Shaping a minibinder to a DUF488 protein from Flavobacteriales

Target, a DUF488 domain-containing protein or one domain of it: MKINLKRIYQAKENSDGFRILVDKIYPRGIKKENLDVDLWDKEIAPSDTLRKAFHASDDFETFKTSYWEELSGNPHTADFLQLLQGKEVITLLTASKDVNHCQLPILQEFIEASISKEPS

Starting binder, 92 residues: QTLEEALSILIDEAEEQLEDIEDMDNLNPDEEVLDKAFYLIDQTYDQVKQGQVTKQQAKQKLQGIAQMLKAAQSDDPRIKYIIRLIELVIQV

Co-folded model of the target and the binder:
């Protein structure tokens, strides 16, 4: 499985595969008819409390640890991982300005760790 | 200090003016123009970040966005605020 990280505001490419928006808040500036995603999974995104704490502190290490704990304790996580089964390419999307300083690289690492541990 | 940094701040401020809108399908006219302005500002930021436009070209795009907002002739404080921020960014 290949996992890409992109901003929702970047153009869709055929190489994106299955496109998943991982934000709790709807992306501003995009009308619903133009939201070109296969899935909007609000429940896998960081909680509002954690997002606000990270925005205030800019402490990526604490954010990563806390988000990993949220993913691990989230009953939706198993359904999310099951949905990814059989996908060759996925693209994780966010409205965040910096895809490398947000939830996406953490979620990518979590998916990769979970797939390596439980091969079908 | 850079145009890219100023645009990054402008995007944050524009998004904050839209943060409390819950129903994106039923925007009033002021909210519609703000939402469009946010999109155009974000596109300008991406073009600058990717080296696709010069500083002068980016400022021309920002001037166009400010003109679009002014053409609404709105008393909405959110619109007035974003116009002033755009004008400050153009000075960078």
């Amino acid at each position: 499985m290949k996992i890409n990280l992109k901003r929702i505001y970047q153009a869709k490419e055929n190489s994106d595969g299955f496109r998943i928006l991982v934000d709790k808040i709807y992306p501003r500036g995009i009308k619903k008819e133009n939201l070109d995603v296969d899935l909007w999974d609000k429940e896998i995104a960081p909680s509002d409390t954690l997002r606000k704490a990270f925005h205030a502190s800019d402490d990526f290490e604490t954010f990563k640890t806390s988000y990993w704990e949220e993913l691990s304790g989230n009953p939706h996580t198993a359904d999310f991982l099951q949905l990814l089964q059989g996908k060759e390419v996925i693209t994780l999307l966010t409205a965040s300005k910096d895809v490398n300083h947000c939830q996406l690289p953490i979620l990518q690492e979590f998916i990769e760790a979970s797939i390596s541990k439980e091969p079908s | 200090q850079t145009l890219e940094e100023a645009l990054s701040i402008l995007i944050d401020e524009a998004e904050e003016q839209l943060e409390d809108i819950e129903d994106m399908d039923n925007l009033n006219p002021d909210e519609e123009v703000l939402d469009k302005a946010f999109y155009l500002i974000d596109q300008t930021y991406d073009q600058v970040k990717q080296g696709q436009v010069t500083k002068q070209q980016a400022k021309q795009k920002l001037q166009g966005i400010a003109q679009m907002l002014k053409a609404a002739q709105s008393d909405d404080p959110r619109i007035k605020y974003i116009i002033r921020l755009i004008e400050l960014v153009i000075q960078v």

The site on the target consists of R7 on a strand, K32 in a helix, and the loop residues Y9, Q10, Y26, R28, G29, I30, K31, K97 and D98. The binder meets this largely basic surface with two helices and the loop between them. All structures and binding effects described here are computed, and none is an experimental finding. Each step makes its replacements in the incumbent, the best binder up to that point.

1. I21→Y and D46→W are made together. In the binder's loop, I21 forms a backbone hydrogen bond to target R28, while D46 in helix 2 forms a salt bridge with target R7. Predicted affinity shows a large decline from the incumbent. No reliable bound arrangement emerges. Either bulky ring may crowd the interface, and tryptophan cannot supply the charge that pairs with R7.

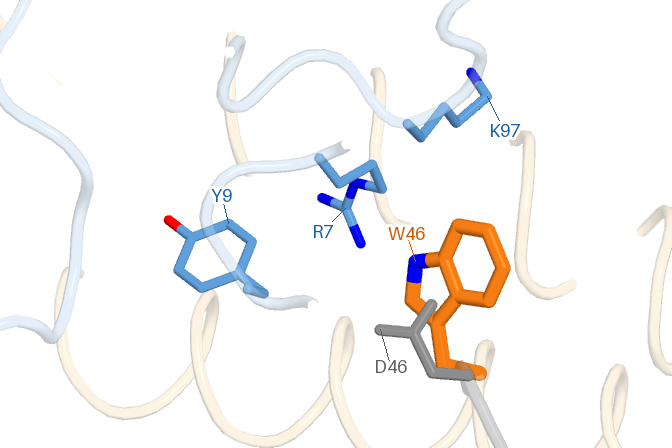
D46→W near target R7, Y9 and K97, with the old side chain gray, the new one orange and target residues blue. Each close-up shows one of several predicted models, with close polar atoms joined by dashes; a bond that most other predictions lack is treated as absent in the text.

2. F38→Y and D42→I both lie in helix 2. F38 rests against target Y9 and R28, and D42 touches Y9 and pairs with target R7. Evaluated for predicted binding, the pair is neutral, and the incumbent stays. Y38 keeps only the R28 contact and I42 only the Y9 contact, which suggests that the salt bridge at 42 is dispensable.

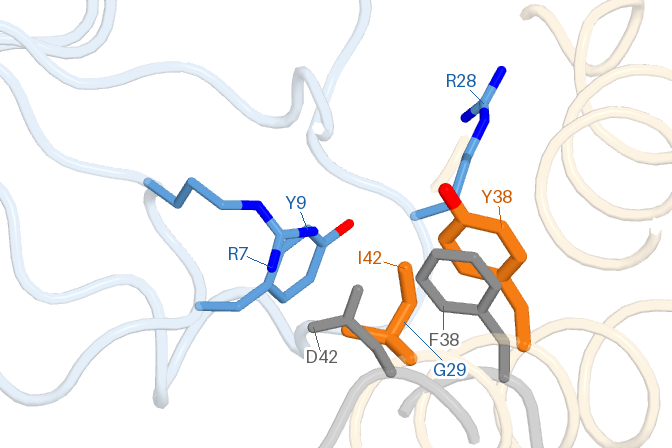
F38→Y and D42→I with target R7, Y9, R28 and G29.

3. F38→D exchanges the ring lying against target Y9 and R28 for a carboxylate. It would seem that this leaves predicted affinity far lower. The model cannot place the binder with confidence. An acid might be expected to suit arginine, but the position probably needs a broad surface for packing, which aspartate lacks.

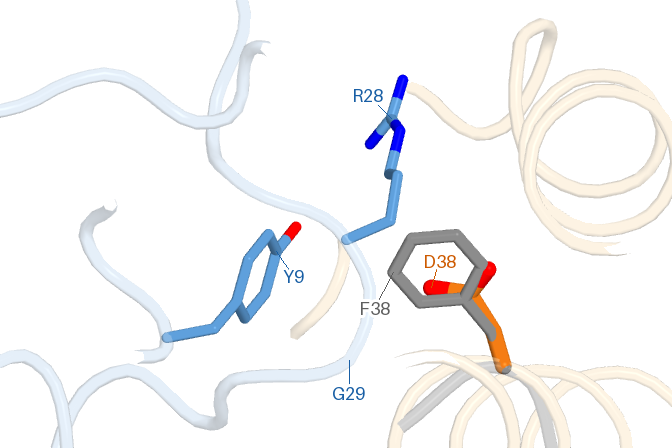
F38→D, overlaid on the incumbent's pose, with target Y9, R28 and G29.

4. D35→N alters a helix 2 residue that sits against target G29 and hydrogen-bonds to its backbone. The variant gains predicted affinity and becomes the incumbent. N35 makes the same contacts, so these alone do not explain the gain. A neutral amide may cost less to strip of water than a carboxylate that has no salt bridge to repay it.

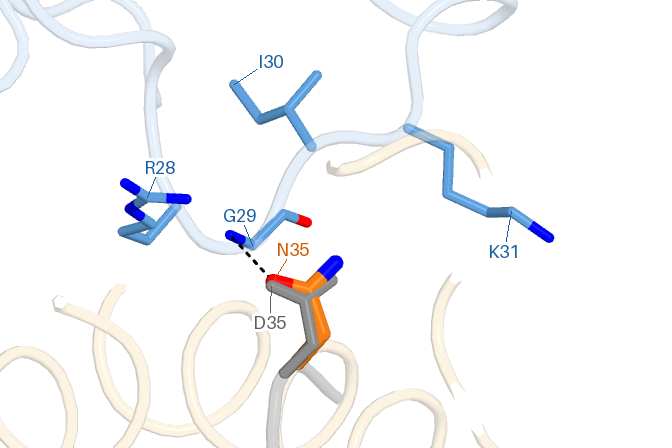
D35→N beside target R28, G29, I30 and K31.

5. E15→D shortens a helix 1 side chain that only grazes target R28. Introduce it and the prediction is a decline in binding. D15 forms a salt bridge with R28, but binder M24 loses its packing against that arginine. The new ion pair may not make up for the lost packing, and aspartate is also less suited to a helix than glutamate.

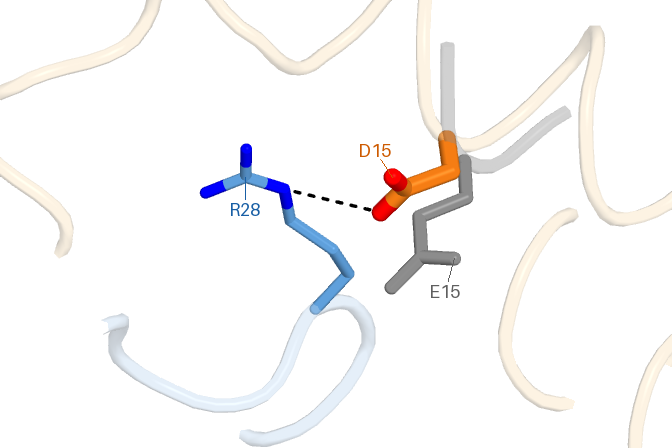
E15→D beside target R28.

6. D25→Y accompanies K49→W. Loop residue D25 lies against target K32 and forms a salt bridge with it, while K49 in helix 2 hydrogen-bonds to the backbone of target K97. Modelled affinity falls far below the incumbent's, and no dependable pose is found. The loss of the acid, the added bulk, or both could be responsible.

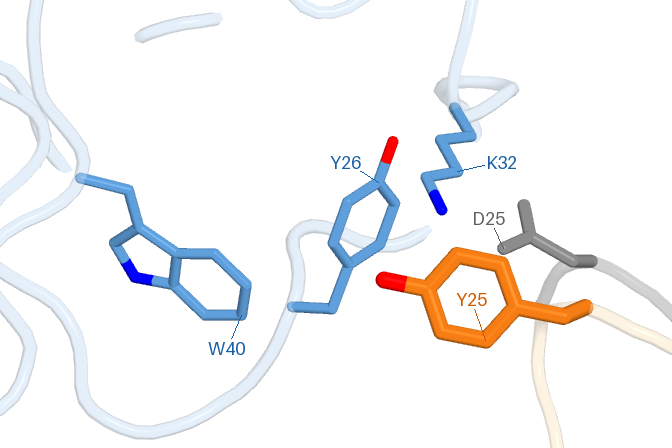
D25→Y with target Y26, K32 and W40.

7. Y39→Q removes a helix 2 ring that, in the incumbent, covers target Y9 and G29. The call on predicted binding is unfavorable. Q39 still reaches G29 but no longer Y9, suggesting that nonpolar contact with the target's tyrosine is part of this position's value.

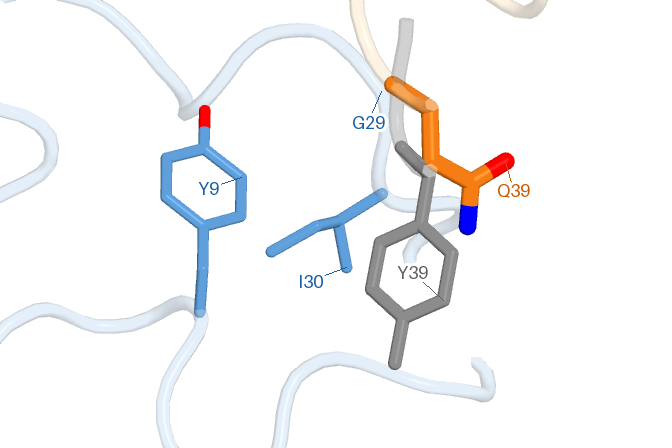
Y39→Q with target Y9, G29 and I30.

8. I11→R and D12→Y change neighbors in helix 1 that both engage target K97, I11 by packing and D12 by a salt bridge. Together they appear to leave computed affinity much lower, with no trustworthy placement of the binder. Putting a positive charge near the lysine while removing its acidic partner is a plausible cause, though the two effects cannot be separated.

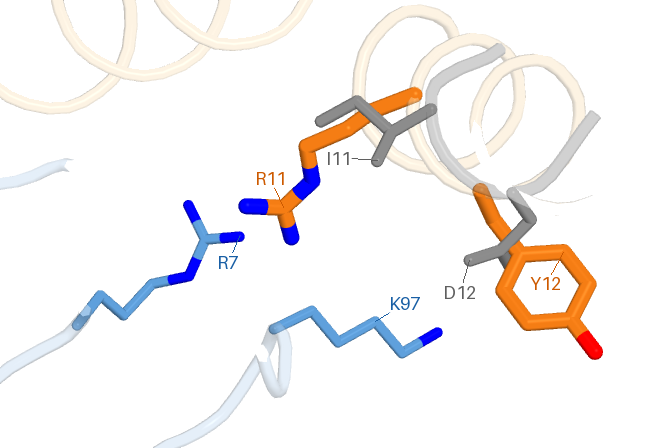
I11→R and D12→Y with target R7 and K97.

9. D42→N is combined with Q50→L, farther along helix 2. D42 pairs with target R7 and touches Y9, whereas Q50 scarcely reaches target Q10. This variant gains greatly in predicted affinity, and both replacements are carried forward. N42 hydrogen-bonds to R7 and stays against Y9, and L50 packs against Q10. Binder Y45 and D46 now pack against R7, and Y39 reaches target I30, although binder L18 and M24 lose their packing on R28 and F38 leaves Y9. Helix 2 seems to seat more closely, but neither replacement can be credited alone.

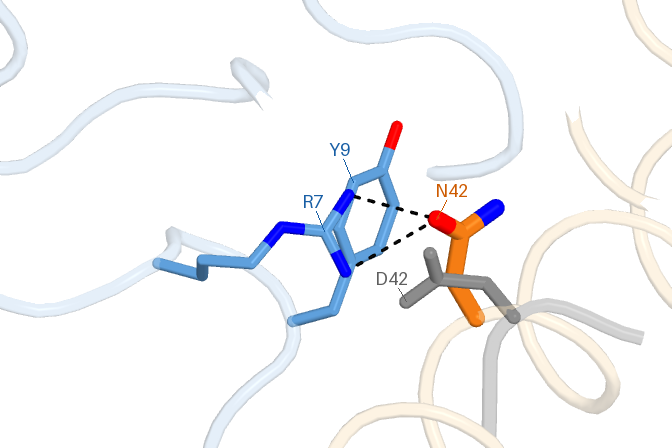
D42→N with target R7 and Y9.

10. N35→E and N42→T replace the amides that hydrogen-bond to the target's G29 backbone and R7, respectively. Introduce both and what follows is a steep decline in predicted binding. Both hydrogen bonds persist, and E35 adds a salt bridge with target R28, so the local contacts offer little explanation. However, binder Y45 leaves R7 and D46 loses its hydrogen bond to the backbone of target Q10. Helix 2 may have shifted, or a charge at 35 may again be costly.

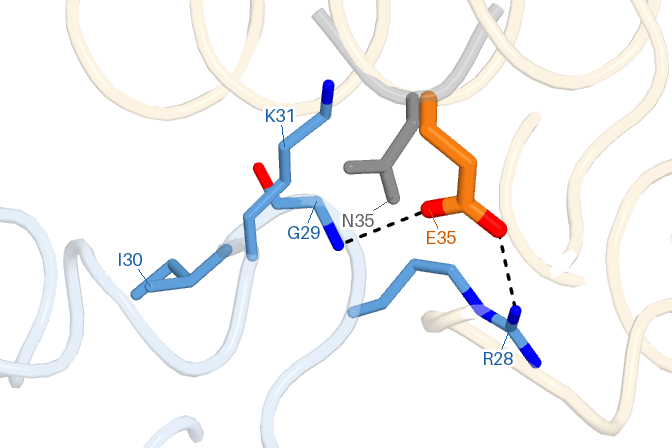
N35→E with target R28, G29, I30 and K31.

11. S8→V in helix 1 is paired with Y45→E in helix 2. S8 hydrogen-bonds to target K97, including through backbone, and Y45 packs against target R7 and K97. The affinity forecast is a large decline from the incumbent. V8 makes no lasting contact, E45 has only a salt bridge with R7, and binder I11 also loses K97. The loosened hold on this lysine probably outweighs the added ion pair.

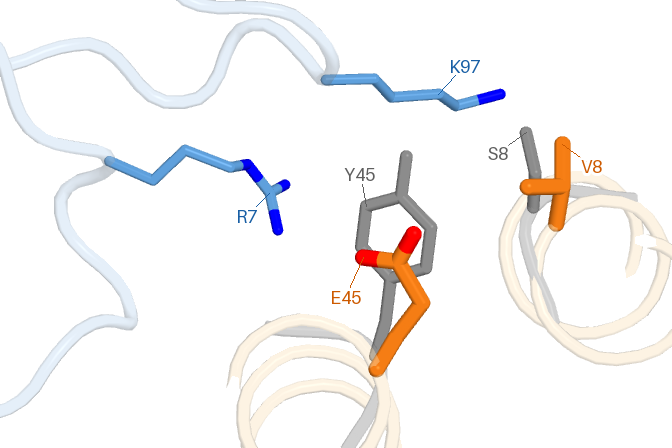
Y45→E and S8→V with target R7 and K97.

12. F38→Y and Y39→V change adjacent rings. F38 now lies against target R28 and G29, and Y39 against target Y9, G29 and I30. The modelled effect on binding is judged neutral, and neither is kept. Y38 touches Y9 and R28, while V39 retains Y9 and G29. Unlike glutamine, valine preserves the Y9 contact, so a smaller nonpolar group may suffice at 39, at least beside Y38.

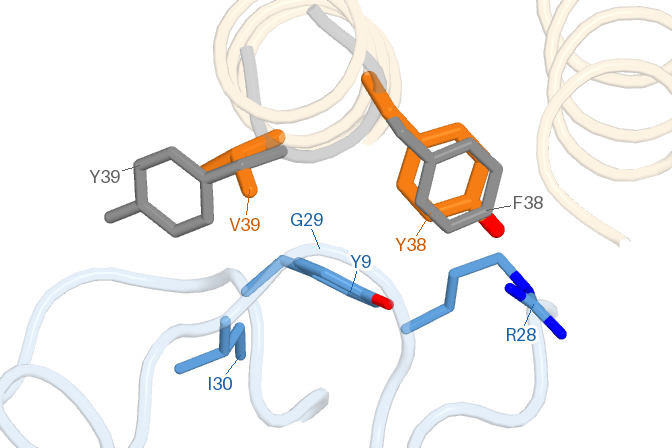
Y39→V and F38→Y with target Y9, R28, G29 and I30.

13. F38→Y by itself adds a hydroxyl to the ring against target R28 and G29. This would seem to leave predicted affinity where it was. Y38 stays on R28, loses G29 and forms no new hydrogen bond. The ring probably does the work in either residue, and the incumbent keeps F38.

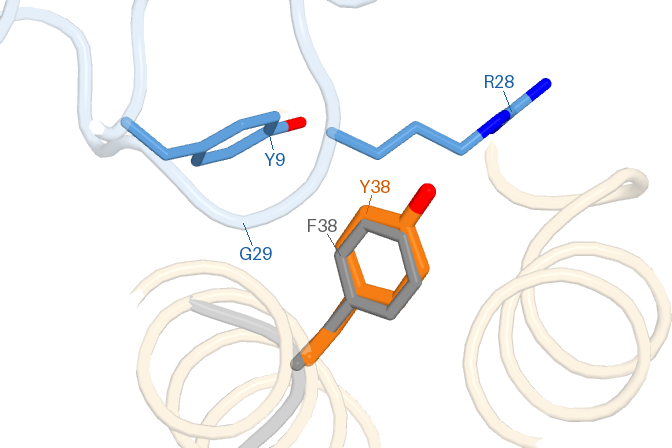
F38→Y with target Y9, R28 and G29.

14. E15→D joins F38→Y. In the incumbent, both original side chains pack against target R28, and F38 also touches G29. The variant keeps its predicted affinity and is not adopted. D15 again forms a salt bridge with R28, and Y38 and binder L18 pack against that arginine. The penalty of step 5 may be absent because this incumbent has no contact between M24 and R28 to lose. In neither setting does the salt bridge bring a net gain.

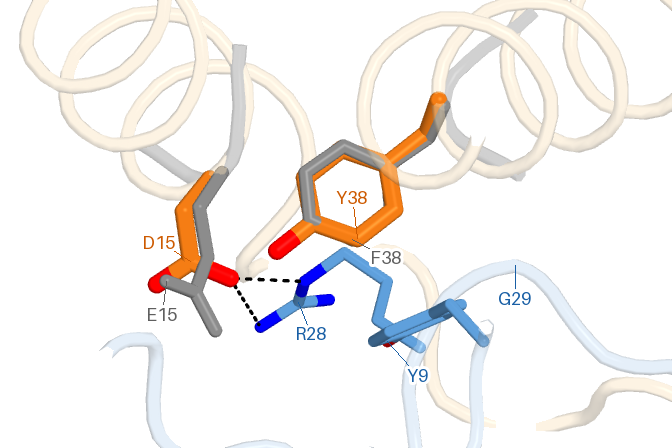
F38→Y and E15→D with target Y9, R28 and G29.

15. K49→Q replaces the lysine that hydrogen-bonds to the backbone of target K97. Introduce it and the model gives no shift in binding, so K49 stays. Q49 has no persistent contact, but binder Y45 takes up a hydrogen bond to the K97 backbone, which may compensate.

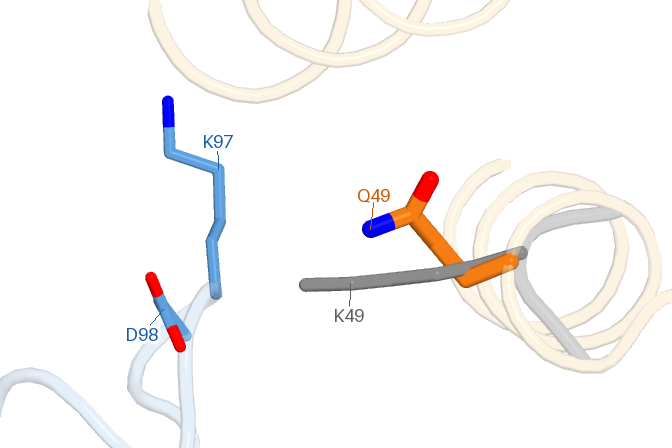
K49→Q with target K97 and D98.

16. L7→I, at a binder helix 1 position without regular target contact, is made with F38→Y at the ring against target R28 and G29. Predicted affinity shows no departure from the incumbent, which is retained. I7 likewise stays clear of the target and Y38 holds R28, as expected of two conservative changes.

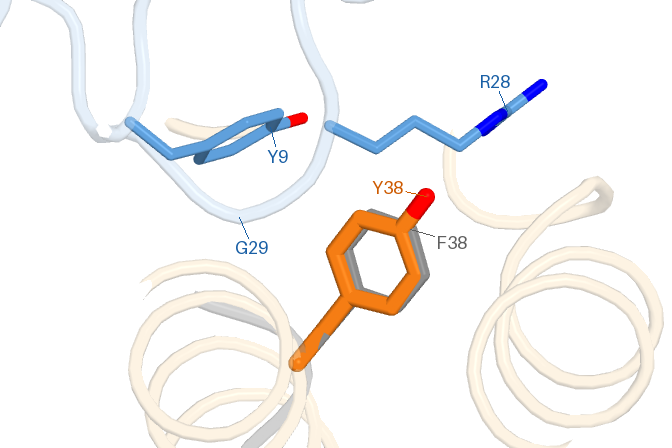
F38→Y with target Y9, R28 and G29.

17. D25→E lengthens the loop acid paired with target K32, and E32→D shortens the binder's helix 2 acid paired with target K31. The call on computed binding is neutral, and the incumbent stands. Both salt bridges survive, although binder M24 slips off target Y26. The flexible lysines presumably accommodate either length.

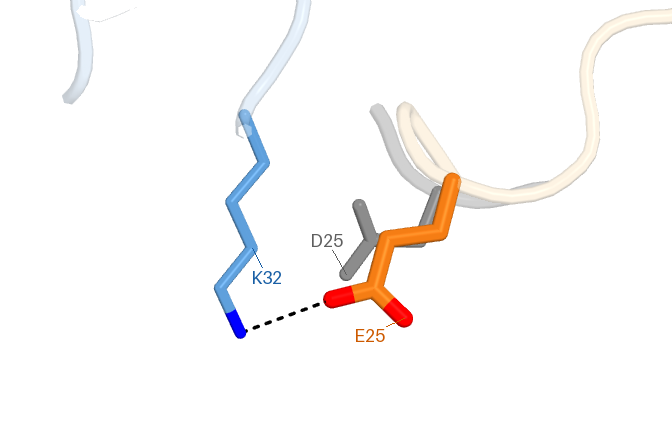
D25→E beside target K32.

18. Y39→R is made with D46→E. Y39 covers target Y9, G29 and I30, while D46 packs against target R7 and Q10, pairing with R7 and hydrogen-bonding to the Q10 backbone. The pair appears to leave predicted affinity lower. R39 retains only G29. E46 keeps the salt bridge and reaches Y9 but loses the backbone bond, and binder Y45 leaves R7. The loss of Y9 packing at 39 echoes step 7, though either replacement could contribute.

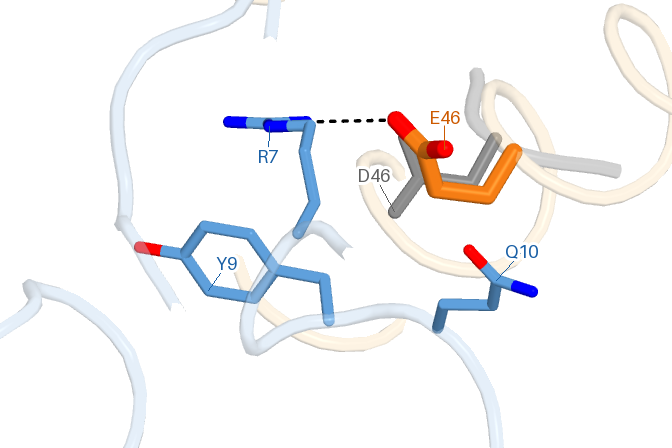
D46→E with target R7, Y9 and Q10.

19. D25→E alone extends the acid that packs against and pairs with target K32. The variant keeps its modelled affinity and does not displace the incumbent. E25 still touches K32, but the salt bridge is gone, as is the contact of binder M24 with target Y26. Neither interaction appears essential.

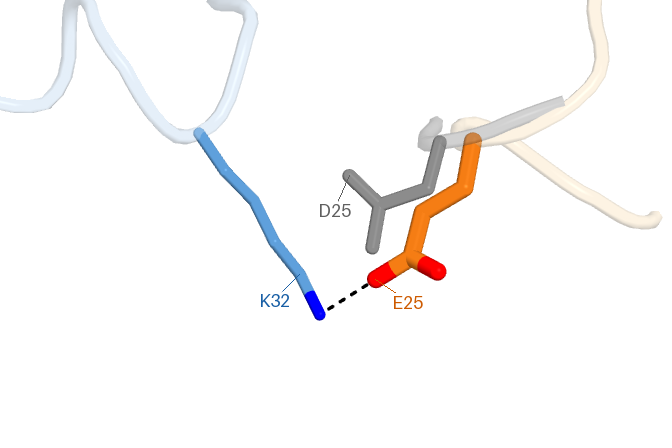
D25→E beside target K32.

The best design is the one reached at step 9, carrying D35→N, D42→N and Q50→L. It is predicted to bind far better than the starting binder, with a confidently modelled interface.

Final binder: QTLEEALSILIDEAEEQLEDIEDMDNLNPDEEVLNKAFYLINQTYDQVKLGQVTKQQAKQKLQGIAQMLKAAQSDDPRIKYIIRLIELVIQV

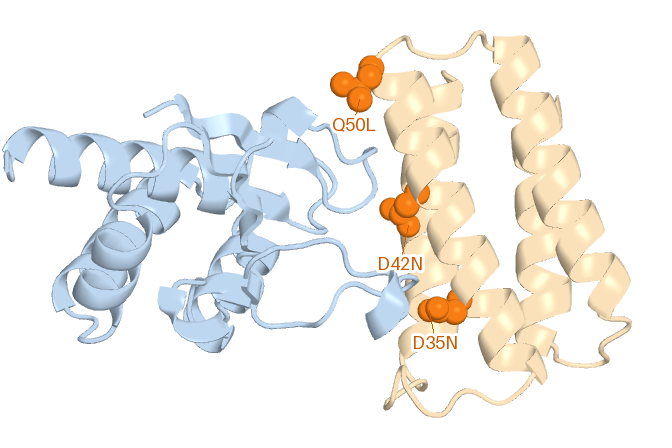
The final complex, with the target pale blue, the binder pale orange and the side chains that differ from the start as orange spheres.

For this target, the predictions favor close packing and neutral hydrogen bonding along binder helix 2. They favor asparagine at 35 against the target's G29 backbone, an aromatic ring at 38 against R28, and a nonpolar surface at 39 that reaches Y9. Asparagine at 42 and leucine at 50, supported as a pair, serve target R7 and Q10. Binder Y45 and D46 around R7, and S8, I11 and D12 around K97, appear worth preserving, although they were changed only in combinations. Either acid is tolerated at binder positions 25 and 32, as is glutamine at 49.

The predictions discourage aspartate at 38, long polar side chains at 39, and the paired bulky replacements tried at 21 and 46, 25 and 49, or 11 and 12. Basic as the site is, no variant that adds a salt bridge improves predicted binding, so packing should not be traded for charge.